# Reshaping a nanobody against a KTSC domain protein

The starting design is a 121-residue nanobody, modelled against a KTSC domain-containing protein from Mucilaginibacter.

Target: MAPIKMHPYGKLGHDSGVVAYAFDKTSILLVFRDDHYYLYNSDKPGLQHVKKMIALAKKGEGLSTYISQHEDVRNNYKDRWTKSDFAEDLL

Starting nanobody: DVQLQESGGGSVQAGGSLTLSCTASGLSISKRVMGWYRQAPGKERELIATILGDVFPQYKDSVQGRFIITRDNTGDNTKSTVTLQMNRLKPEDTAVYYCNTYALGSTYQTWGQGTRVTVSS

Predicted structure:
């Protein structure tokens, strides 16, 4: 069972760190190769950026470049997760 | 330990509404995925809605537009309340509804005991 509907990414980009994404009208969740998850929404970095990122994600290329070239996106995400965020719940 | 408690189930006429609630506690509960599953008699348990954090919901197509998942993180990272507003209910929505949680990237899931919803025609 897949709890969050994930779409694979990167059919055209060879050096992308992004491997999958999920989205709605105003948000995009990115999954990176290092098992980091980043949520971008209308609050951070803003709806205009999110809509562009969703379009690039669906296209399958240019998303990592877009993020790296825009300082107001690069570290301006709403929330971030790694596997270690819940390590204390083990045992 | 993660602990989950559902409430709000009951009987309602078709076209009516119910609000289910799930009170969750645990370390970093506010960062976990919370979800609602349901199981009708003789059928497999099915995922109907999830929410990541308090701002990223996802829905199964059959409930999209009728059900609304929301989450109230109180600012205490160890407690969270997830709500499922169920509108325009149909007899086909009759099921036991389960609250569920997991950490992103984990296969370990925690389940509530379930709350029964009955929708009469």

Numbering runs sequentially along each chain, not by an antibody scheme. Residues belong to the nanobody unless marked as the target's.

In CDR1, K31 forms a salt bridge with target D79, and R32 with target D89. In CDR2, L52 rests against target I4, L29 and W81, while F56 covers the strands around target F23 and L29. In CDR3, L104 meets target Y37 and W81. Framework residues touch the target's N-terminal loop.

All structures and binding outcomes here come from computation, not experiment.

## S30R

What does an arginine at this CDR1 position do?

Prediction: The modelled interaction is essentially unchanged. Neither serine nor arginine keeps a steady hold on the target, so the added charge has no partner. The starting design remains the current lead.

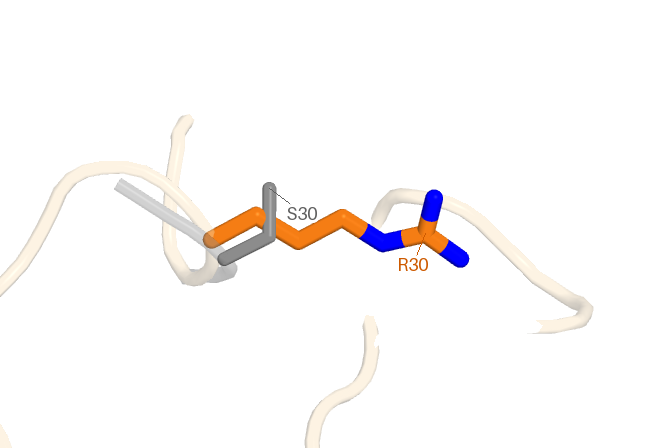
S30R, with no target residue close enough to draw; close-ups show old side chains in gray, new ones in orange and target residues in blue. These views use one predicted model apiece and draw its polar contacts as dashes; the discussion ignores those that don't recur across predictions.

## L27Y + L52Y + F56Y

How do tyrosines fare at these contact positions?

Prediction: The mutant is predicted to bind far worse, with no reliable placement. L27 lay against target E88, while L52 and F56 covered largely nonpolar surfaces. Added bulk or hydroxyls may fit poorly, but no single change can be blamed.

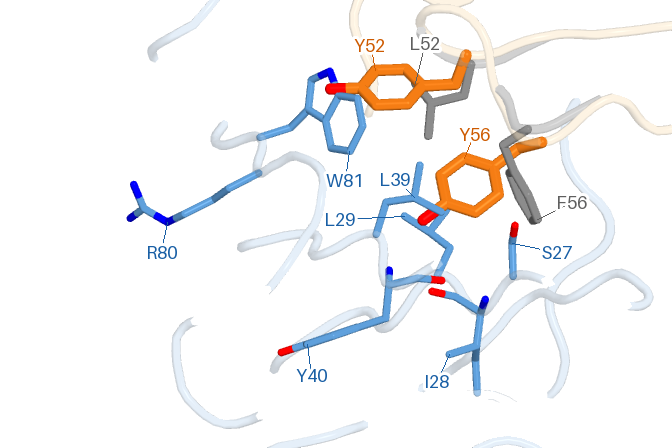
F56Y and L52Y, overlaid on the lead's pose near target S27, L29, L39 and W81.

## V55G

What follows from removing this CDR2 side chain?

Prediction: Predicted affinity falls sharply, and the pose becomes uncertain. V55 only grazed target L39, N41 and K78, so lost contacts hardly explain this. Glycine may alter the loop's shape in this sequence context.

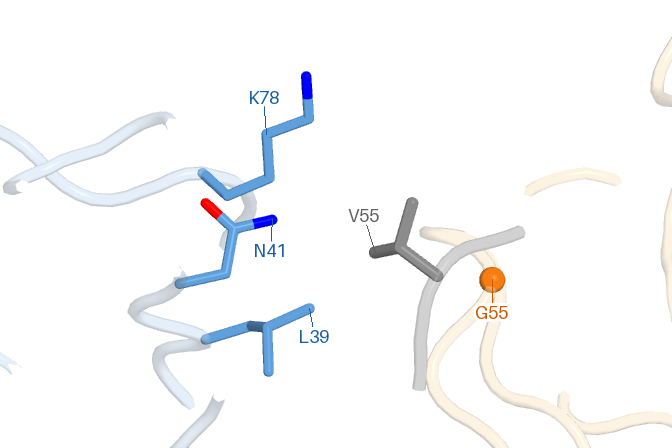
V55G, overlaid on the lead's pose near target L39, N41 and K78.

## T50L + L52R + G53I

Does CDR2 have a use for larger side chains?

Prediction: The changes are predicted to destabilize the complex severely, leaving no dependable pose. T50 met target P3, and G53 skimmed target W81. Arginine brings charge to the nonpolar site of L52, a plausible cost, though crowding from the others could contribute.

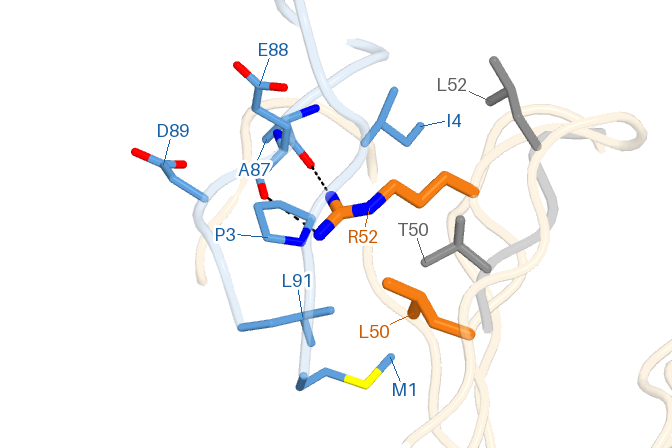
L52R and T50L, with target residues including P3, I4, E88 and D89.

## S30R + D54G + V55G

What happens when two earlier changes are joined by D54G?

Prediction: This mutant is predicted to bind better and becomes the current lead. Positions 30 and 54 had no steady contacts; now R30 forms a salt bridge with target D79, and the G54 backbone hydrogen-bonds to it too. G55 brushes target L39, and Q58 loses its bond to the target F23 backbone.

Alone, S30R was neutral and V55G very costly, so context matters. Removing D54 may ease repulsion from target D79, and paired glycines may let the loop turn differently, but D54G is never tested alone.

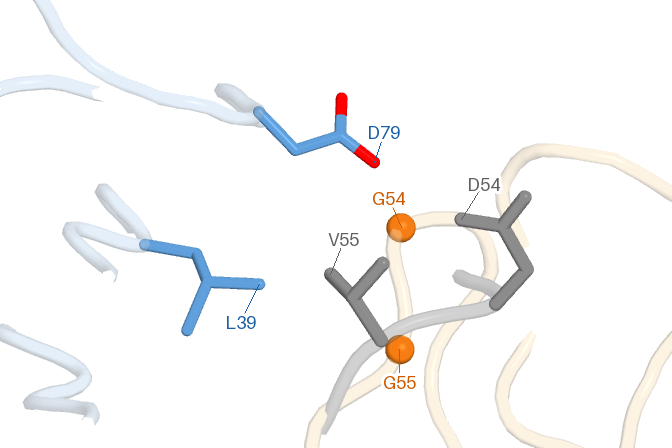
D54G and V55G near target L39 and D79, with the old binder overlaid on the new pose.

## G105W

What comes of replacing a CDR3 glycine with tryptophan?

Prediction: The modelled interaction gets stronger, and the change is carried forward. Glycine scarcely reached target Y37. Tryptophan hydrogen-bonds to target D35 and spreads across target Y37, W81, T82, K83 and F86, probably filling unused space among aromatic residues. Elsewhere, S28 gains a bond to the target D85 backbone, and K31 meets target F86.

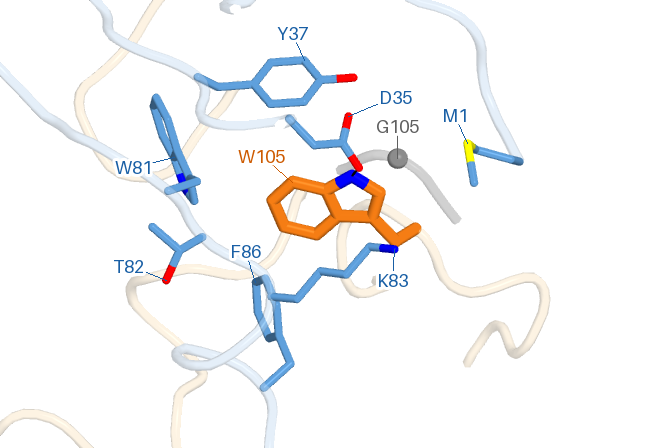
G105W among target D35, Y37, W81, K83 and F86.

## L27I + L52V + F56H

How does the interface respond to branched side chains and a histidine?

Prediction: Predicted affinity drops steeply, and no trustworthy pose emerges. L27I reshapes a contact with target E88, valine shortens the reach of L52, and histidine makes position 56 more polar. Their individual effects cannot be separated.

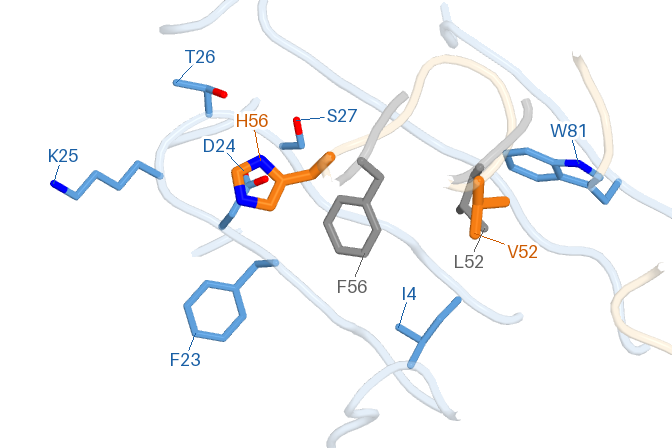
F56H and L52V, overlaid on the lead's pose near target I4, F23, D24 and W81.

## S28K

What does lysine do beside target D85?

Prediction: It is predicted to bind worse. Position 28 keeps its bond to the target D85 backbone and shifts its packing from target F86 to D85, without forming a salt bridge. W105 loses a hydrogen bond to target D35, which may account for the decline.

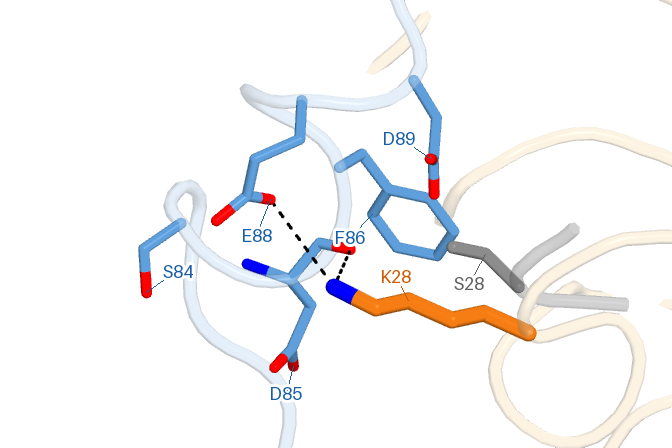
S28K near target D85, F86, E88 and D89.

## P57K

And what about lysine beside target D24?

Prediction: Predicted affinity holds steady, so the lead stays. Like proline, lysine only brushes target D24. Nanobody Y37 and Q58 gain contacts with the target's N-terminal loop, perhaps offsetting those lost by G54 with target D79 and F56 with target S27.

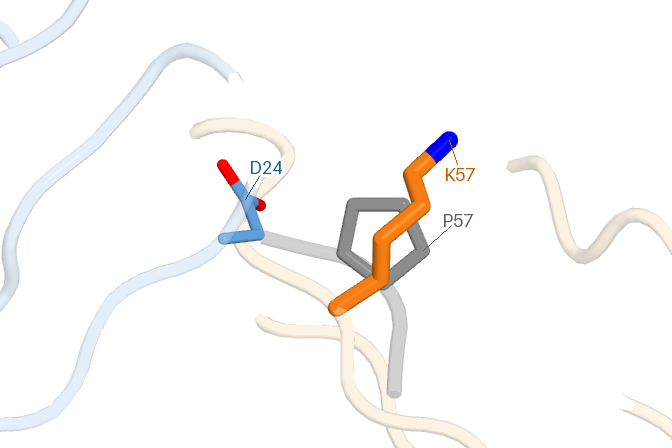
P57K beside target D24.

## S28N + G54I + W105Y

What is the effect of changing all three CDRs this way?

Prediction: The modelled interaction gets much weaker, with no convincing pose. Each original residue made a hydrogen bond: S28 to target D85, G54 to target D79 and W105 to target D35. Isoleucine may restrict the turn and tyrosine may cover less surface, but neither is isolated.

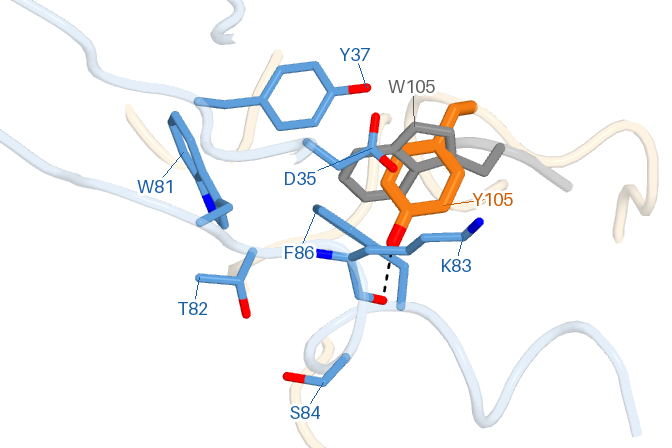
W105Y near target D35, Y37, W81 and F86.

## F56P

What happens when proline replaces this aromatic residue?

Prediction: The change is predicted to stabilize the complex, giving a new lead. Proline keeps contact with target A22, F23, D24 and L29 but gives up target S27 and L39. Q109 gains target M1, while S28 and K31 lose their contacts around target D85 and F86. Contacts alone do not explain the gain; proline may stiffen the loop after its paired glycines.

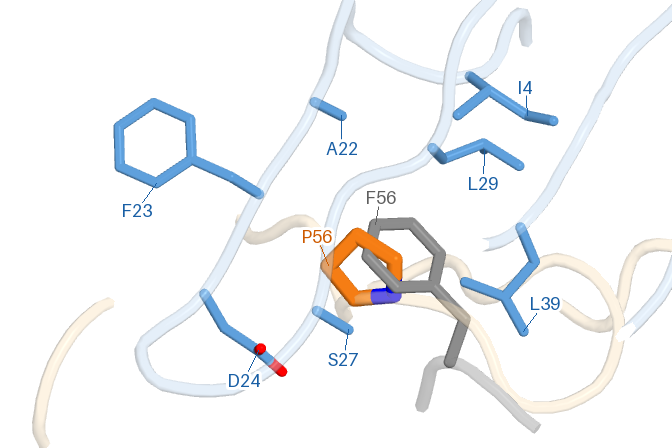
F56P near target A22, F23, D24 and L29.

## S28I

Does a nonpolar residue at position 28 make a difference?

Prediction: The mutant is predicted to bind about as well, and is not kept. Serine has no steady contact in the current lead, and isoleucine only grazes target D85. K31 regains target D85 and F86, while Q109 loses target M1.

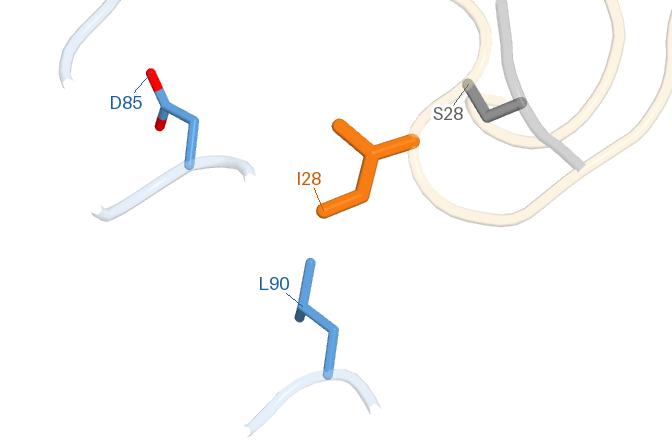
S28I near target D85 and L90.

## Y102V + Y108E + Q109E

How does a less aromatic, more acidic CDR3 behave?

Prediction: Predicted affinity falls. Y102 touched target M1 and hydrogen-bonded to the target A2 backbone; valine merely rests against A2. Neither glutamate keeps its predecessor's contact with target M1. K31 also loses its salt bridge to target D79 and its bonds to target R80 and W81. New CDR1 bonds to target W81 and D85 apparently do not compensate.

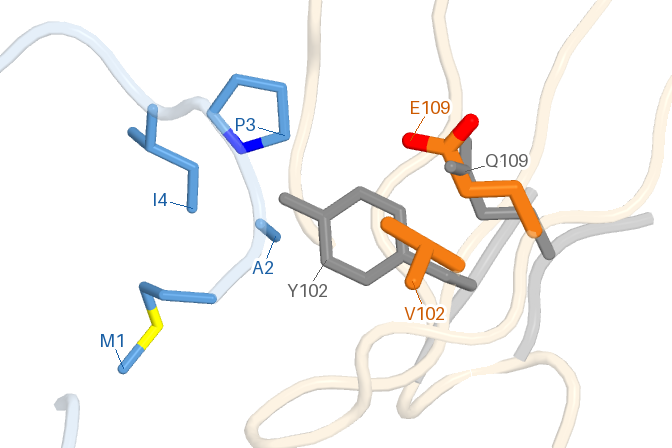
Y102V and Q109E beside target M1, A2, P3 and I4.

## R32K + G55D + L104I

What do two conservative swaps and an aspartate do together?

Prediction: They are predicted to destabilize the complex greatly, leaving its arrangement uncertain. R32 only skimmed target L90, and G55 target S27 and L39, whereas L104 sat against target Y37 and W81. Aspartate could disturb the glycine turn, or isoleucine could fit the aromatic rings poorly.

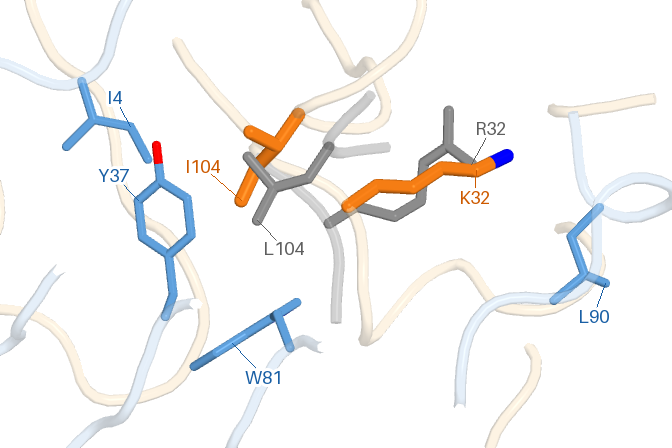
L104I and R32K, overlaid on the lead's pose near target I4, Y37, W81 and L90.

## P57A

What does alanine do at position 57, now next to P56?

Prediction: The mutant is predicted to bind far worse. Proline hardly touched target D24, whereas alanine's backbone hydrogen-bonds to it. R32 also bridges to target D89, and L47 and T50 engage target P3. However, K31 loses its backbone bond to target W81, and Y102 releases target M1 and A2. The binder may have shifted unfavorably. Lysine was tolerated before F56P, so proline is not universally required here.

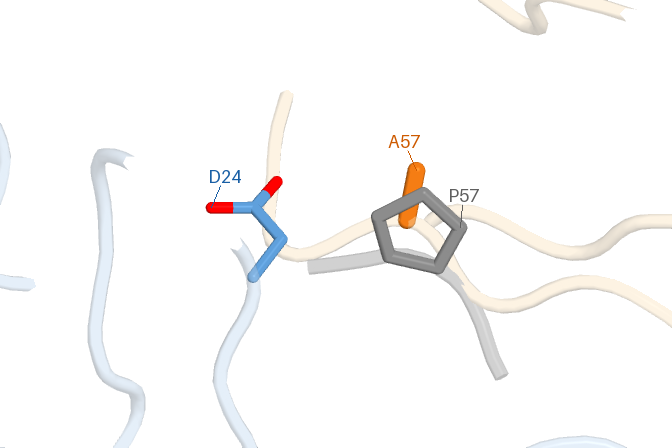
P57A beside target D24.

## R32K

What does this swap do by itself?

Prediction: Predicted affinity is about level, and the lead is unchanged. Arginine's faint contact with target L90 disappears at no evident cost. This points to G55D, L104I or the combination as the source of the earlier drop.

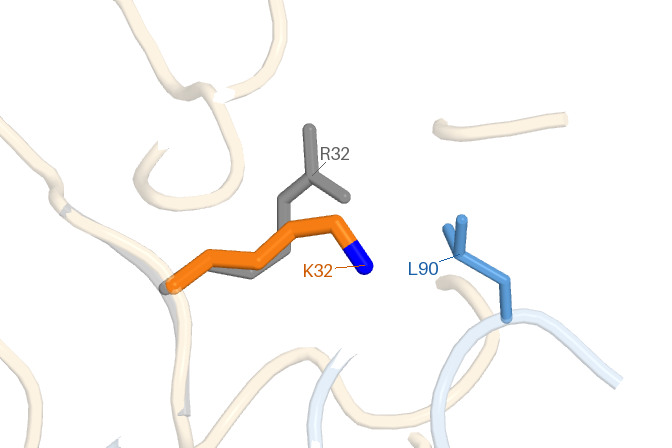
R32K near target L90.

## L52Q

How does a polar side chain of similar size fare here?

Prediction: The modelled interaction gets far weaker, and the pose is no longer reliable. Leucine nestled among target I4, L29, Y37 and W81, where an amide would probably be buried without good partners. This single change suggests the site needs a nonpolar residue, consistent with the earlier mutants, though those bearing tyrosine or valine hint that shape matters too.

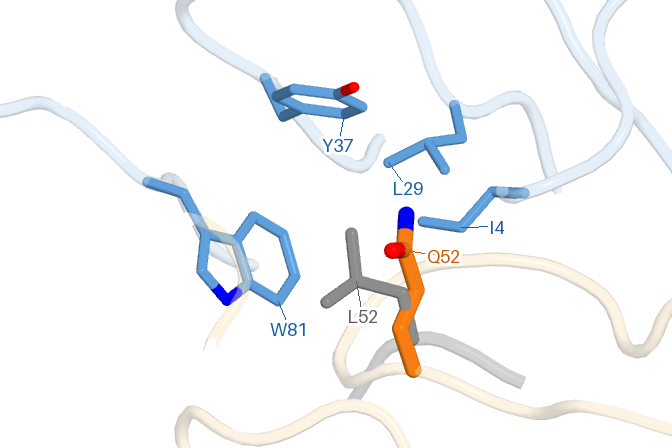
L52Q, overlaid on the lead's pose among target I4, L29, Y37 and W81.

## S106W

What does another tryptophan do next to W105?

Prediction: Predicted affinity falls sharply. Serine only brushed target M1; tryptophan lies against target F86 and L90, and K31 also gains F86. These added contacts do not explain the loss, and show that touching more surface need not help.

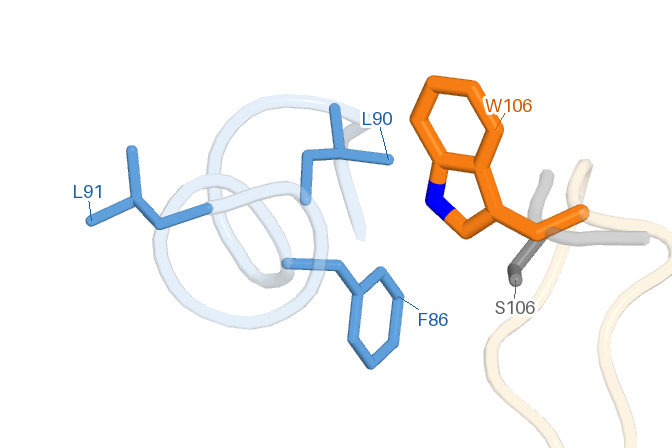
S106W near target F86, L90 and L91.

## The resulting design

The best design carries S30R + D54G + V55G + F56P + G105W. It is predicted to bind far better than the start, with moderate confidence in the modelled interface.

Final sequence: DVQLQESGGGSVQAGGSLTLSCTASGLSIRKRVMGWYRQAPGKERELIATILGGGPPQYKDSVQGRFIITRDNTGDNTKSTVTLQMNRLKPEDTAVYYCNTYALWSTYQTWGQGTRVTVSS

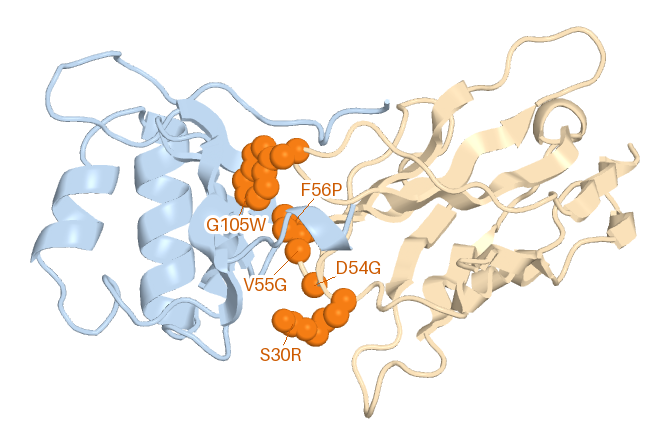
The final complex, with the target pale blue, the binder pale orange and side chains that differ from the start as orange spheres.

## What this target wants from a binder

The predictions favor nonpolar coverage around target W81: leucine at 52, reaching target I4 and L29, and tryptophan at 105, which also hydrogen-bonds to target D35. L104 supports this patch, though it is never changed alone.

They also favor positive side chains at 30 and 31 facing target D79, together with glycines at 54 and 55 and prolines at 56 and 57. These loop preferences depend on their neighbors. Y102 and Q109 hold the target's N-terminus, while positions 28 and 32 offer no predicted gain from the changes tried.

The predictions argue against glutamine at 52, lysine at 28, tryptophan at 106, V55G on its own, alanine at 57 beside P56, and trading the CDR3 contacts with target M1 for valine and glutamates.